Side-chain changes in a minibinder against a bacterial DUF4258 domain-containing protein

Target, the DUF4258 domain-containing protein: MNDIVAIVKKIKNRQYEFSKHAVDQTISRDISVSEVEQAISDNAVIIEDYPNDKYGPSCLILGYTQNGRPLHIQCSYPSRWLIKIITLYQPNPELWLENRVRKSK

Starting binder, 74 residues: MSEEVKEYYKAIKEASPKNIERNMLILRMAAGYYMDTGDEDGKDAAKAFIERLKKYATTERDKKDLRKLEKVLN

Computed backbone of the complex, before any changes:
């Protein structure tokens, strides 16, 4: 899917909303909205696909802030005017190889 | 009125130049709430929020964002 280009365009146009959970995460994890917008940029990549998520189809995006902070951002695919930012966090290197691949099994 | 809509009105009352970034985020949550649920009280709260934030928006980007959201809700 070429959805990352569409998602980045939505973010640049400020056509997104946050779930209540994601708003709480910006506060508890000290992740600013500016950092989310920096991370979902031309260098962002979709690293996991969740076609049957309980909030509808969504994906996990890896991106980096201007200061190099890695972020994982789960968001809906752009099927509506506003994409939904569902969850966000800095990936734990104990759980993720190079912030991209789950360390499973 | 849902608890979500009550929280939006609380945020409107507390809006100021010092918290405009947070309130632009909450406005986006309120608009999404209306579009997900059809709750007309939510639509009304989002519109009231837009009118309140117009008084505090200083950047052209925020002003443009408010106009875009207003069009969707009308």
């Amino acid at each position: 899917m070429n959805d990352i280009v569409a998602i980045v365009k939505k973010i640049k146009n400020r056509q997104y909303e946050f779930s209540k959970h994601a708003v709480d995460q910006t506060i508890s994890r000290d992740i600013s909205v500016s950092e989310v917008e920096q991370a979902i940029s031309d260098n962002a990549v979709i690293i996991e696909d969740y076609p049957n998520d309980k909030y509808g189809p969504s994906c996990l995006i890896l991106g980096y802030t201007q200061n190099g902070r890695p972020l994982h951002i789960q968001c809906s695919y752009p099927s509506r005017w506003l994409i939904k930012i569902i969850t966000l966090y800095q990936p734990n290197p104990e759980l993720w190889l190079e912030n991209r691949v789950r360390k499973s099994k | 009125m849902s608890e979500e809509v009550k929280e939006y009105y609380k945020a409107i009352k507390e809006a100021s130049p010092k918290n405009i970034e947070r309130n632009m985020l909450i406005l986006r949550m309120a608009a999404g709430y209306y579009m997900d649920t059809g709750d007309e009280d939510g639509k009304d709260a989002a519109k009231a929020f837009i009118e309140r934030l117009k008084k505090y928006a200083t950047t052209e980007r925020d002003k443009k964002d408010l106009r875009k959201l207003e069009k969707v809700l009308n």

Nothing was measured in an assay; all structures and effects on binding were computed predictions.

The starting binder met the site mainly through helices 2 and 4. On helix 2, Leu25 lay against target Phe18, Val23 and Val33, Arg28 hydrogen-bonded to the backbone of target Arg14 and Tyr16, and Met29 rested on target Lys20. Binder Asp36 formed salt bridges with target Arg80 and Lys84, close to the like charge of target Glu17. On helix 4, Arg61 and Asp65 met target Arg14, and Val72 touched target Trp81. Each design below was made from the best one so far, called the baseline, and residues are the binder's unless assigned to the target.

With p.Glu4Leu and p.Arg61Lys in place, predicted binding was far weaker than for the starting baseline. Glu4, on helix 1, had made no steady contact, while Arg61 had lain against target Arg14 despite their shared charge. Lysine may not reproduce the stacking that arginines allow, but the design could not be placed reliably on the target, leaving the cause open.

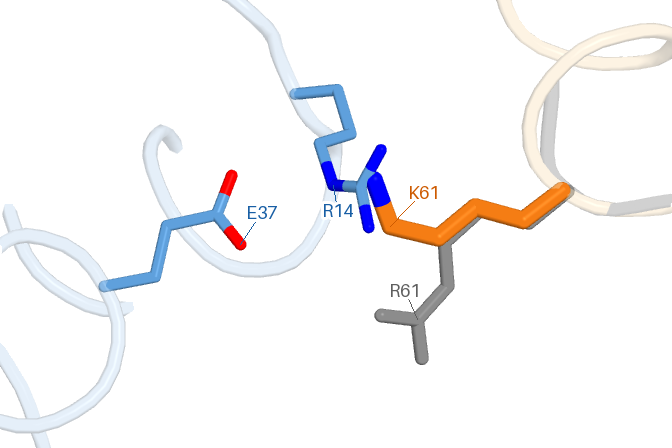
The p.Arg61Lys change laid onto the earlier pose near target Arg14 and Glu37, with the old side chain gray, the new one orange and target residues blue. Each close-up shows one of several predicted models, with close polar atoms joined by dashes; the text counts only contacts that most of the models share.

For p.Lys55Leu with p.Val72Ala, computed binding went down. Position 55, on helix 3, had no steady target contact in either form. Ala72 still touched target Trp81, though its smaller side chain may have covered less of the ring. Elsewhere, Arg28 lost its hydrogen bond to the target Arg14 backbone and gained one to target Tyr16.

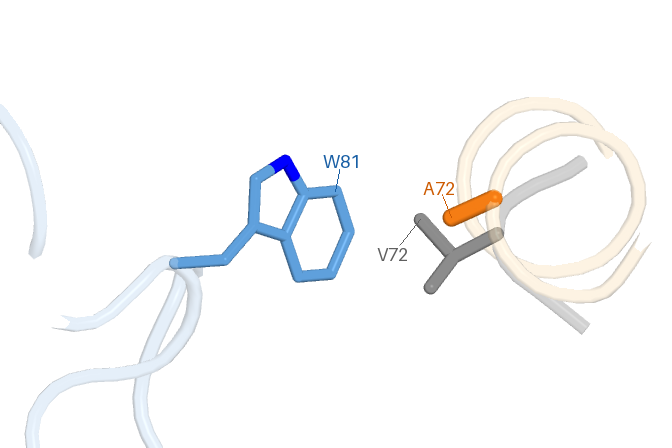
The p.Val72Ala change beside target Trp81.

Taken together, p.Met29Arg, p.Lys68Asn and p.Leu69Ile were a predicted loss for binding. Met29 had rested on target Lys20, Lys68 had only grazed target Asn13, and Leu69 had no lasting contact. No dependable pose emerged, so repulsion between the new arginine and target Lys20 was only a plausible explanation.

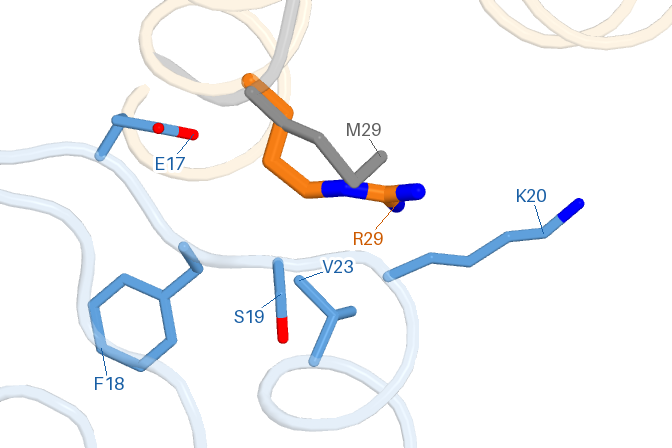
The p.Met29Arg change laid onto the earlier pose, near target Glu17, Lys20 and Val23.

When p.Glu4Arg, p.Leu25Ala and p.Asp65Glu were tried, modelled binding dropped sharply. Alanine removed most of the side chain that had covered target Phe18, Val23 and Val33, and glutamate lengthened the acid that had paired with target Arg14. Either could have hurt, as could the charge reversal at position 4; the complex was too uncertain to show new contacts.

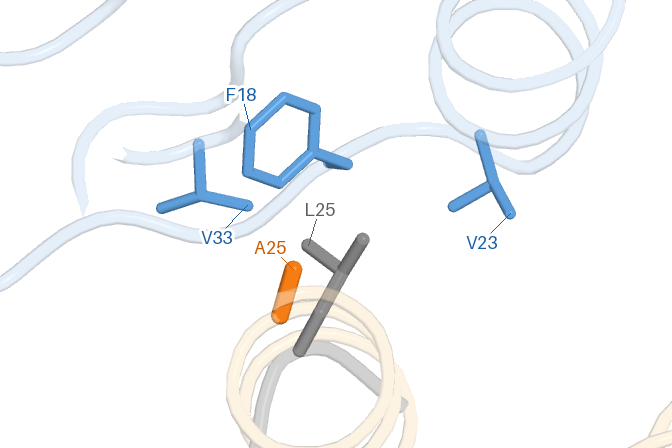
The p.Leu25Ala change with target Phe18, Val23 and Val33.

Binding after p.Ile20Met and p.Thr59Ser was predicted to be stronger, and both entered the baseline. Neither position, on helix 2 and in a loop respectively, held a steady target contact before or after, so the benefit was probably indirect. Glu4 gained a salt bridge to target Lys20 and Glu21 reached target Val33, while Leu25 left target Val23. Arg28 traded its bond to the target Arg14 backbone for another to target Tyr16.

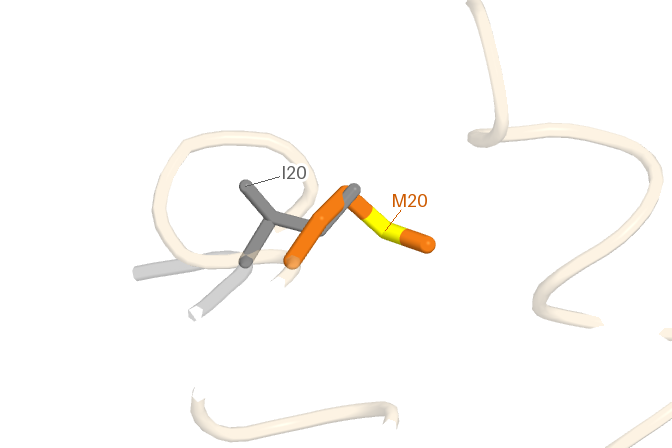
The p.Ile20Met change, with no target residue near enough to draw.

The combination of p.Tyr8Phe, p.Asp36Arg and p.Lys68Val registered as a predicted affinity loss. Arg36 gave up the salt bridges to target Arg80 and Lys84 and set a positive charge near the latter, a likely penalty. Lys68 had bonded to the target Asn13 backbone and touched target Trp81, whereas Val68 lay against target Arg14 and Gln15. Position 8, on helix 1, stayed out of steady contact.

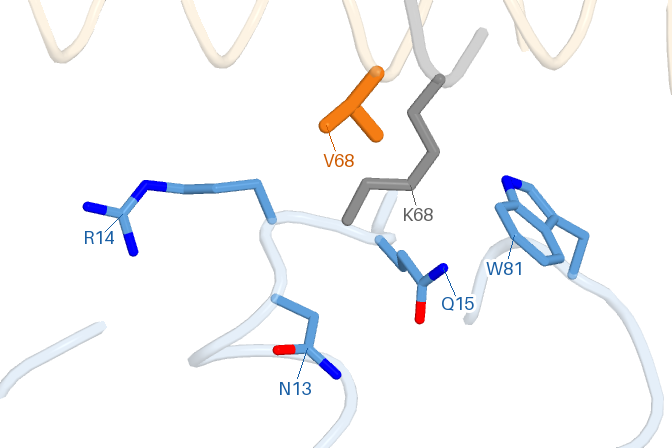
The p.Lys68Val change among target Asn13, Arg14, Gln15 and Trp81.

With p.Asp36Arg, p.Ala48Lys and p.Val72Ala in place, computed binding was weaker than for the baseline. Arg36 this time formed a salt bridge with target Glu17 but remained near target Lys84, apparently a poor exchange for the aspartate's pairings. Ala72 kept the contact with target Trp81, and position 48, on helix 3, had no regular partner on the target.

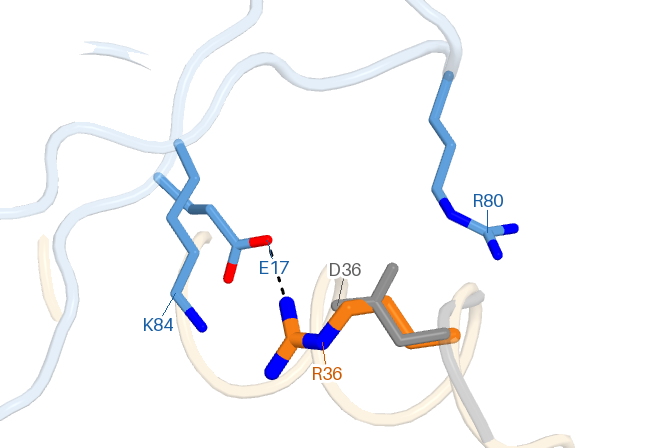
The p.Asp36Arg change with target Glu17, Arg80 and Lys84.

For p.Asp36Arg, p.Arg67Glu and p.Lys68Val, predicted binding went down steeply. Arg36 again replaced salt bridges with a like charge near target Lys84, while Val68 touched target Arg14 and Trp81. Met35 lost contact with target Trp81, and Glu4 its bridge to target Lys20. Position 67 had no steady contact with either charge, so the contacts did not account for the size of the loss.

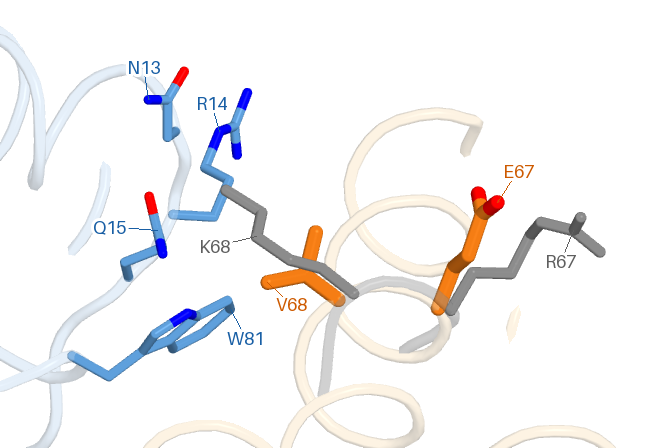
The p.Lys68Val and p.Arg67Glu changes near target Arg14 and Trp81, with the old binder laid onto the new pose.

The pair p.Asp36Arg and p.Val72Ala amounted to a loss for modelled binding. Arg36 paired with target Glu17 and leaned on target Arg80, but sat close to the positive charges of both target Arg80 and Lys84. Ala72 stayed on target Trp81. The repeated losses suggested that arginine suited this mostly basic patch poorly, although it was never tested alone.

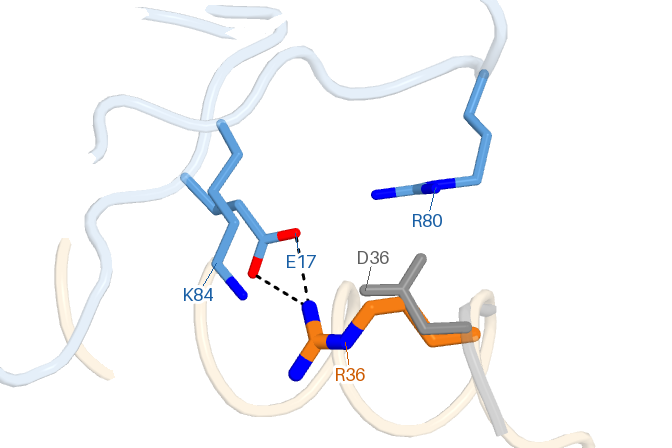
The p.Asp36Arg change beside target Glu17, Arg80 and Lys84.

When p.Glu21Ile and p.Arg28Asn were tried, predicted binding fell far below the baseline. Arg28 had stretched across target Arg14, Tyr16 and Glu17 and hydrogen-bonded to that tyrosine. The shorter asparagine managed only a bond to the target Arg14 backbone, probably lacking the reach to follow the strand. Ile21 lost the glutamate's contact with target Val33, and Met29 came away from target Lys20 and Val23.

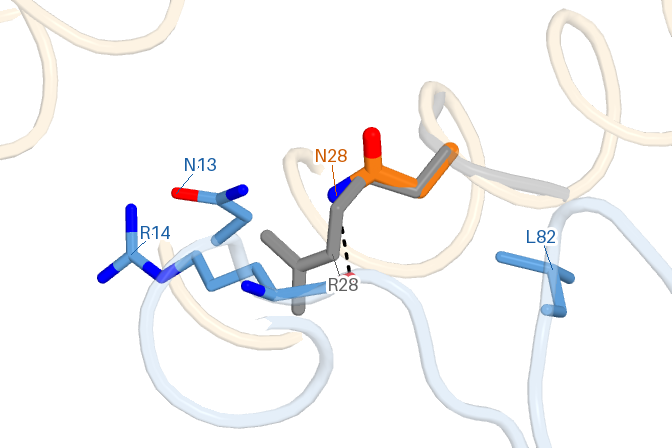
The p.Arg28Asn change near target Asn13, Arg14 and Leu82, with the old binder laid onto the new pose.

Binding after p.Tyr8Phe, p.Lys68Val and p.Val72Ala was predicted to be far stronger, and all three joined the baseline. The binder shifted on the target. Val68 gave up the lysine's bond to target Asn13 and nestled against target Arg14, Gln15 and Trp81, while Ala72 reached target Leu82 as well as Trp81. Phe8 made no steady contact. On helix 2, Leu25 regained target Val23, and Arg28 recovered the target Arg14 backbone and touched target Phe18.

Each of these changes had appeared in losing designs, but Val68 and Phe8 always alongside Arg36, and Ala72 always alongside Lys68. Two small nonpolar residues a helical turn apart may together have let helix 4 settle against the target, though no single change could be credited.

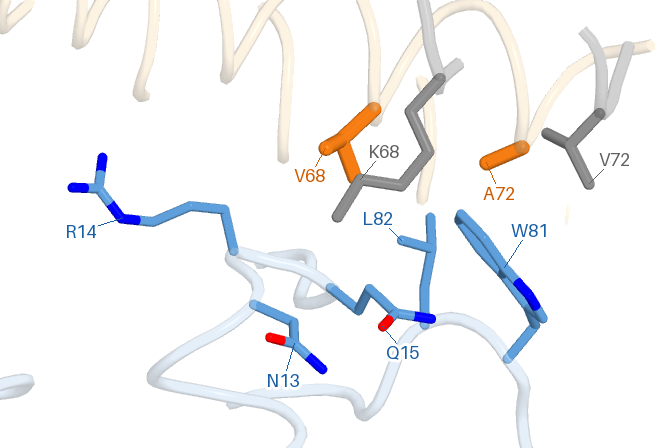
The p.Lys68Val and p.Val72Ala changes with target Arg14, Gln15, Trp81 and Leu82.

The set p.Met29Lys, p.Ala31Thr and p.Lys64Thr registered as a large loss of predicted affinity. Lys29 kept the methionine's contacts with target Lys20 and Val23, but presumably paid for bringing a positive charge to a lysine and a nonpolar residue. Thr31, like the alanine, only brushed the target, and Thr64 retained little of the lysine's contact with target Arg14. Asp36 also lost its bridge to target Arg80.

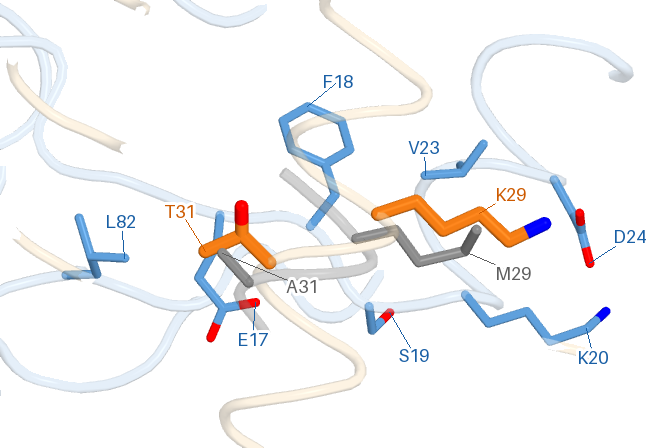
The p.Met29Lys and p.Ala31Thr changes near target Glu17, Lys20, Val23 and Leu82.

With p.Arg28Gln and p.Leu69Phe in place, expected binding was far weaker than for the baseline. Arg28 had bonded to the backbone of target Arg14 and Tyr16, and Leu69 had by now come to touch target Leu82. Glutamine offers less reach and fewer hydrogen-bond donors, and phenylalanine may have been too bulky, but there was no trustworthy pose to check either idea.

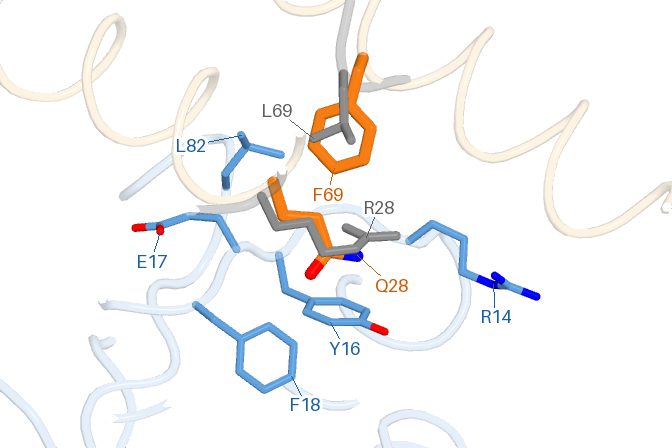
The p.Arg28Gln and p.Leu69Phe changes with target Arg14, Tyr16, Phe18 and Leu82.

For p.Val68His alone, computed binding went down sharply. Histidine hydrogen-bonded to the target Asn13 backbone, as lysine once had, but lost the valine's packing against target Arg14, Gln15 and Trp81. Leu69 also left target Leu82, and Lys71 left target Trp81. This isolated change suggested that a compact nonpolar fit mattered more here than the hydrogen bond.

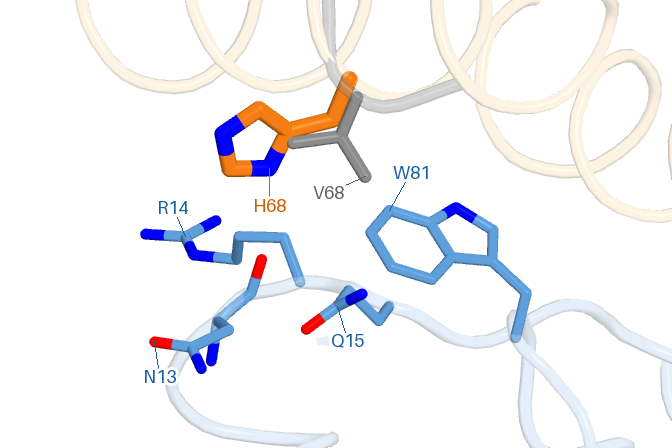
The p.Val68His change among target Asn13, Arg14, Gln15 and Trp81.

Together, p.Arg28Gln and p.Ala31Lys were a heavy loss for predicted binding. The design again lacked the arginine that had lain along target Tyr16, Glu17 and Phe18, and it put a long, charged chain where alanine had just skimmed target Leu82. Its position on the target was uncertain, and the two effects could not be separated.

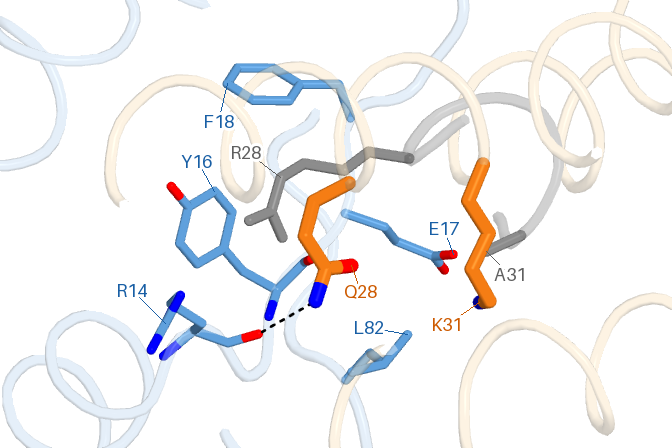
The p.Arg28Gln and p.Ala31Lys changes near target Tyr16, Glu17, Phe18 and Leu82.

When p.Asp36His was tried, modelled binding rose, and this design became the baseline. Histidine exchanged the salt bridges to target Arg80 and Lys84, and a contact with target Tyr55, for a hydrogen bond to target Arg80. A largely neutral side chain plausibly avoided both aspartate's repulsion from target Glu17 and arginine's from target Lys84. Elsewhere, Glu4 and Glu7 came to rest against target Lys20.

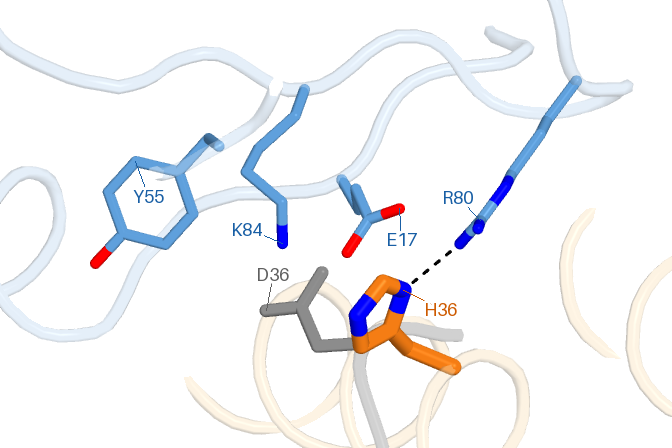
The p.Asp36His change with target Glu17, Tyr55, Arg80 and Lys84.

Binding after p.Met29Ile and p.Ala72Phe was predicted to be far weaker. Met29 had lain over target Lys20 and Val23, and Ala72 against target Trp81 and Leu82. Branched isoleucine may have fitted less well than flexible methionine, or the large ring may have pushed helix 4 away, but no reliable complex was obtained to show it.

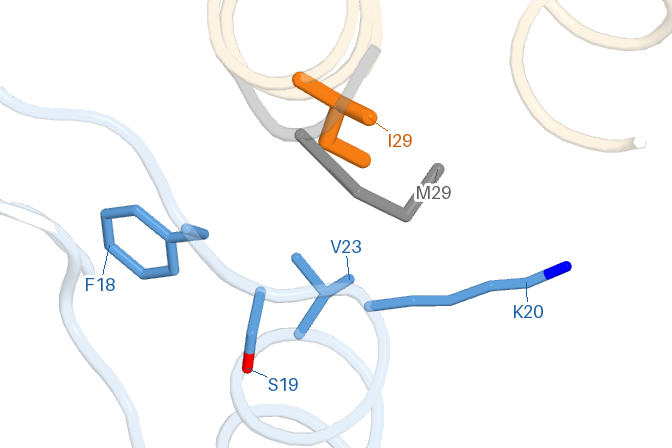
The p.Met29Ile change beside target Phe18, Ser19, Lys20 and Val23.

The best design overall carried p.Tyr8Phe, p.Ile20Met, p.Asp36His, p.Thr59Ser, p.Lys68Val and p.Val72Ala. It was predicted to bind far better than the starting binder, through a confidently modelled interface.

Final binder: MSEEVKEFYKAIKEASPKNMERNMLILRMAAGYYMHTGDEDGKDAAKAFIERLKKYATSERDKKDLRVLEKALN

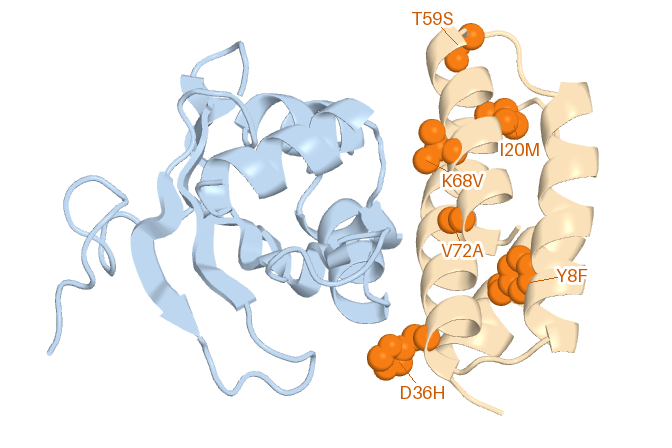
The whole final complex, with the target pale blue, the binder pale orange and side chains that differ from the start as orange spheres.

The predictions favored an interface carried by helices 2 and 4. On helix 2, this meant a long arginine at 28 bonding to the backbone of target Arg14 and Tyr16, leucine at 25 on the nonpolar surface around target Phe18 and Val23, and uncharged methionine at 29 across target Lys20 and Val23. Support for these three came from their contacts and from designs with several changes. At 36, facing mixed target charges, a single change showed a predicted preference for polar histidine over aspartate.

On helix 4, the predictions favored small nonpolar residues at 68 and 72 together, valine and alanine, against the target surface around Trp81, with Arg61, Lys64 and Asp65 retained around target Arg14. They argued directly against histidine at 68. Less directly, they disfavored shorter side chains at 25 or 28, positive charge at 29, arginine at 36, and added bulk at 31, 69 or 72.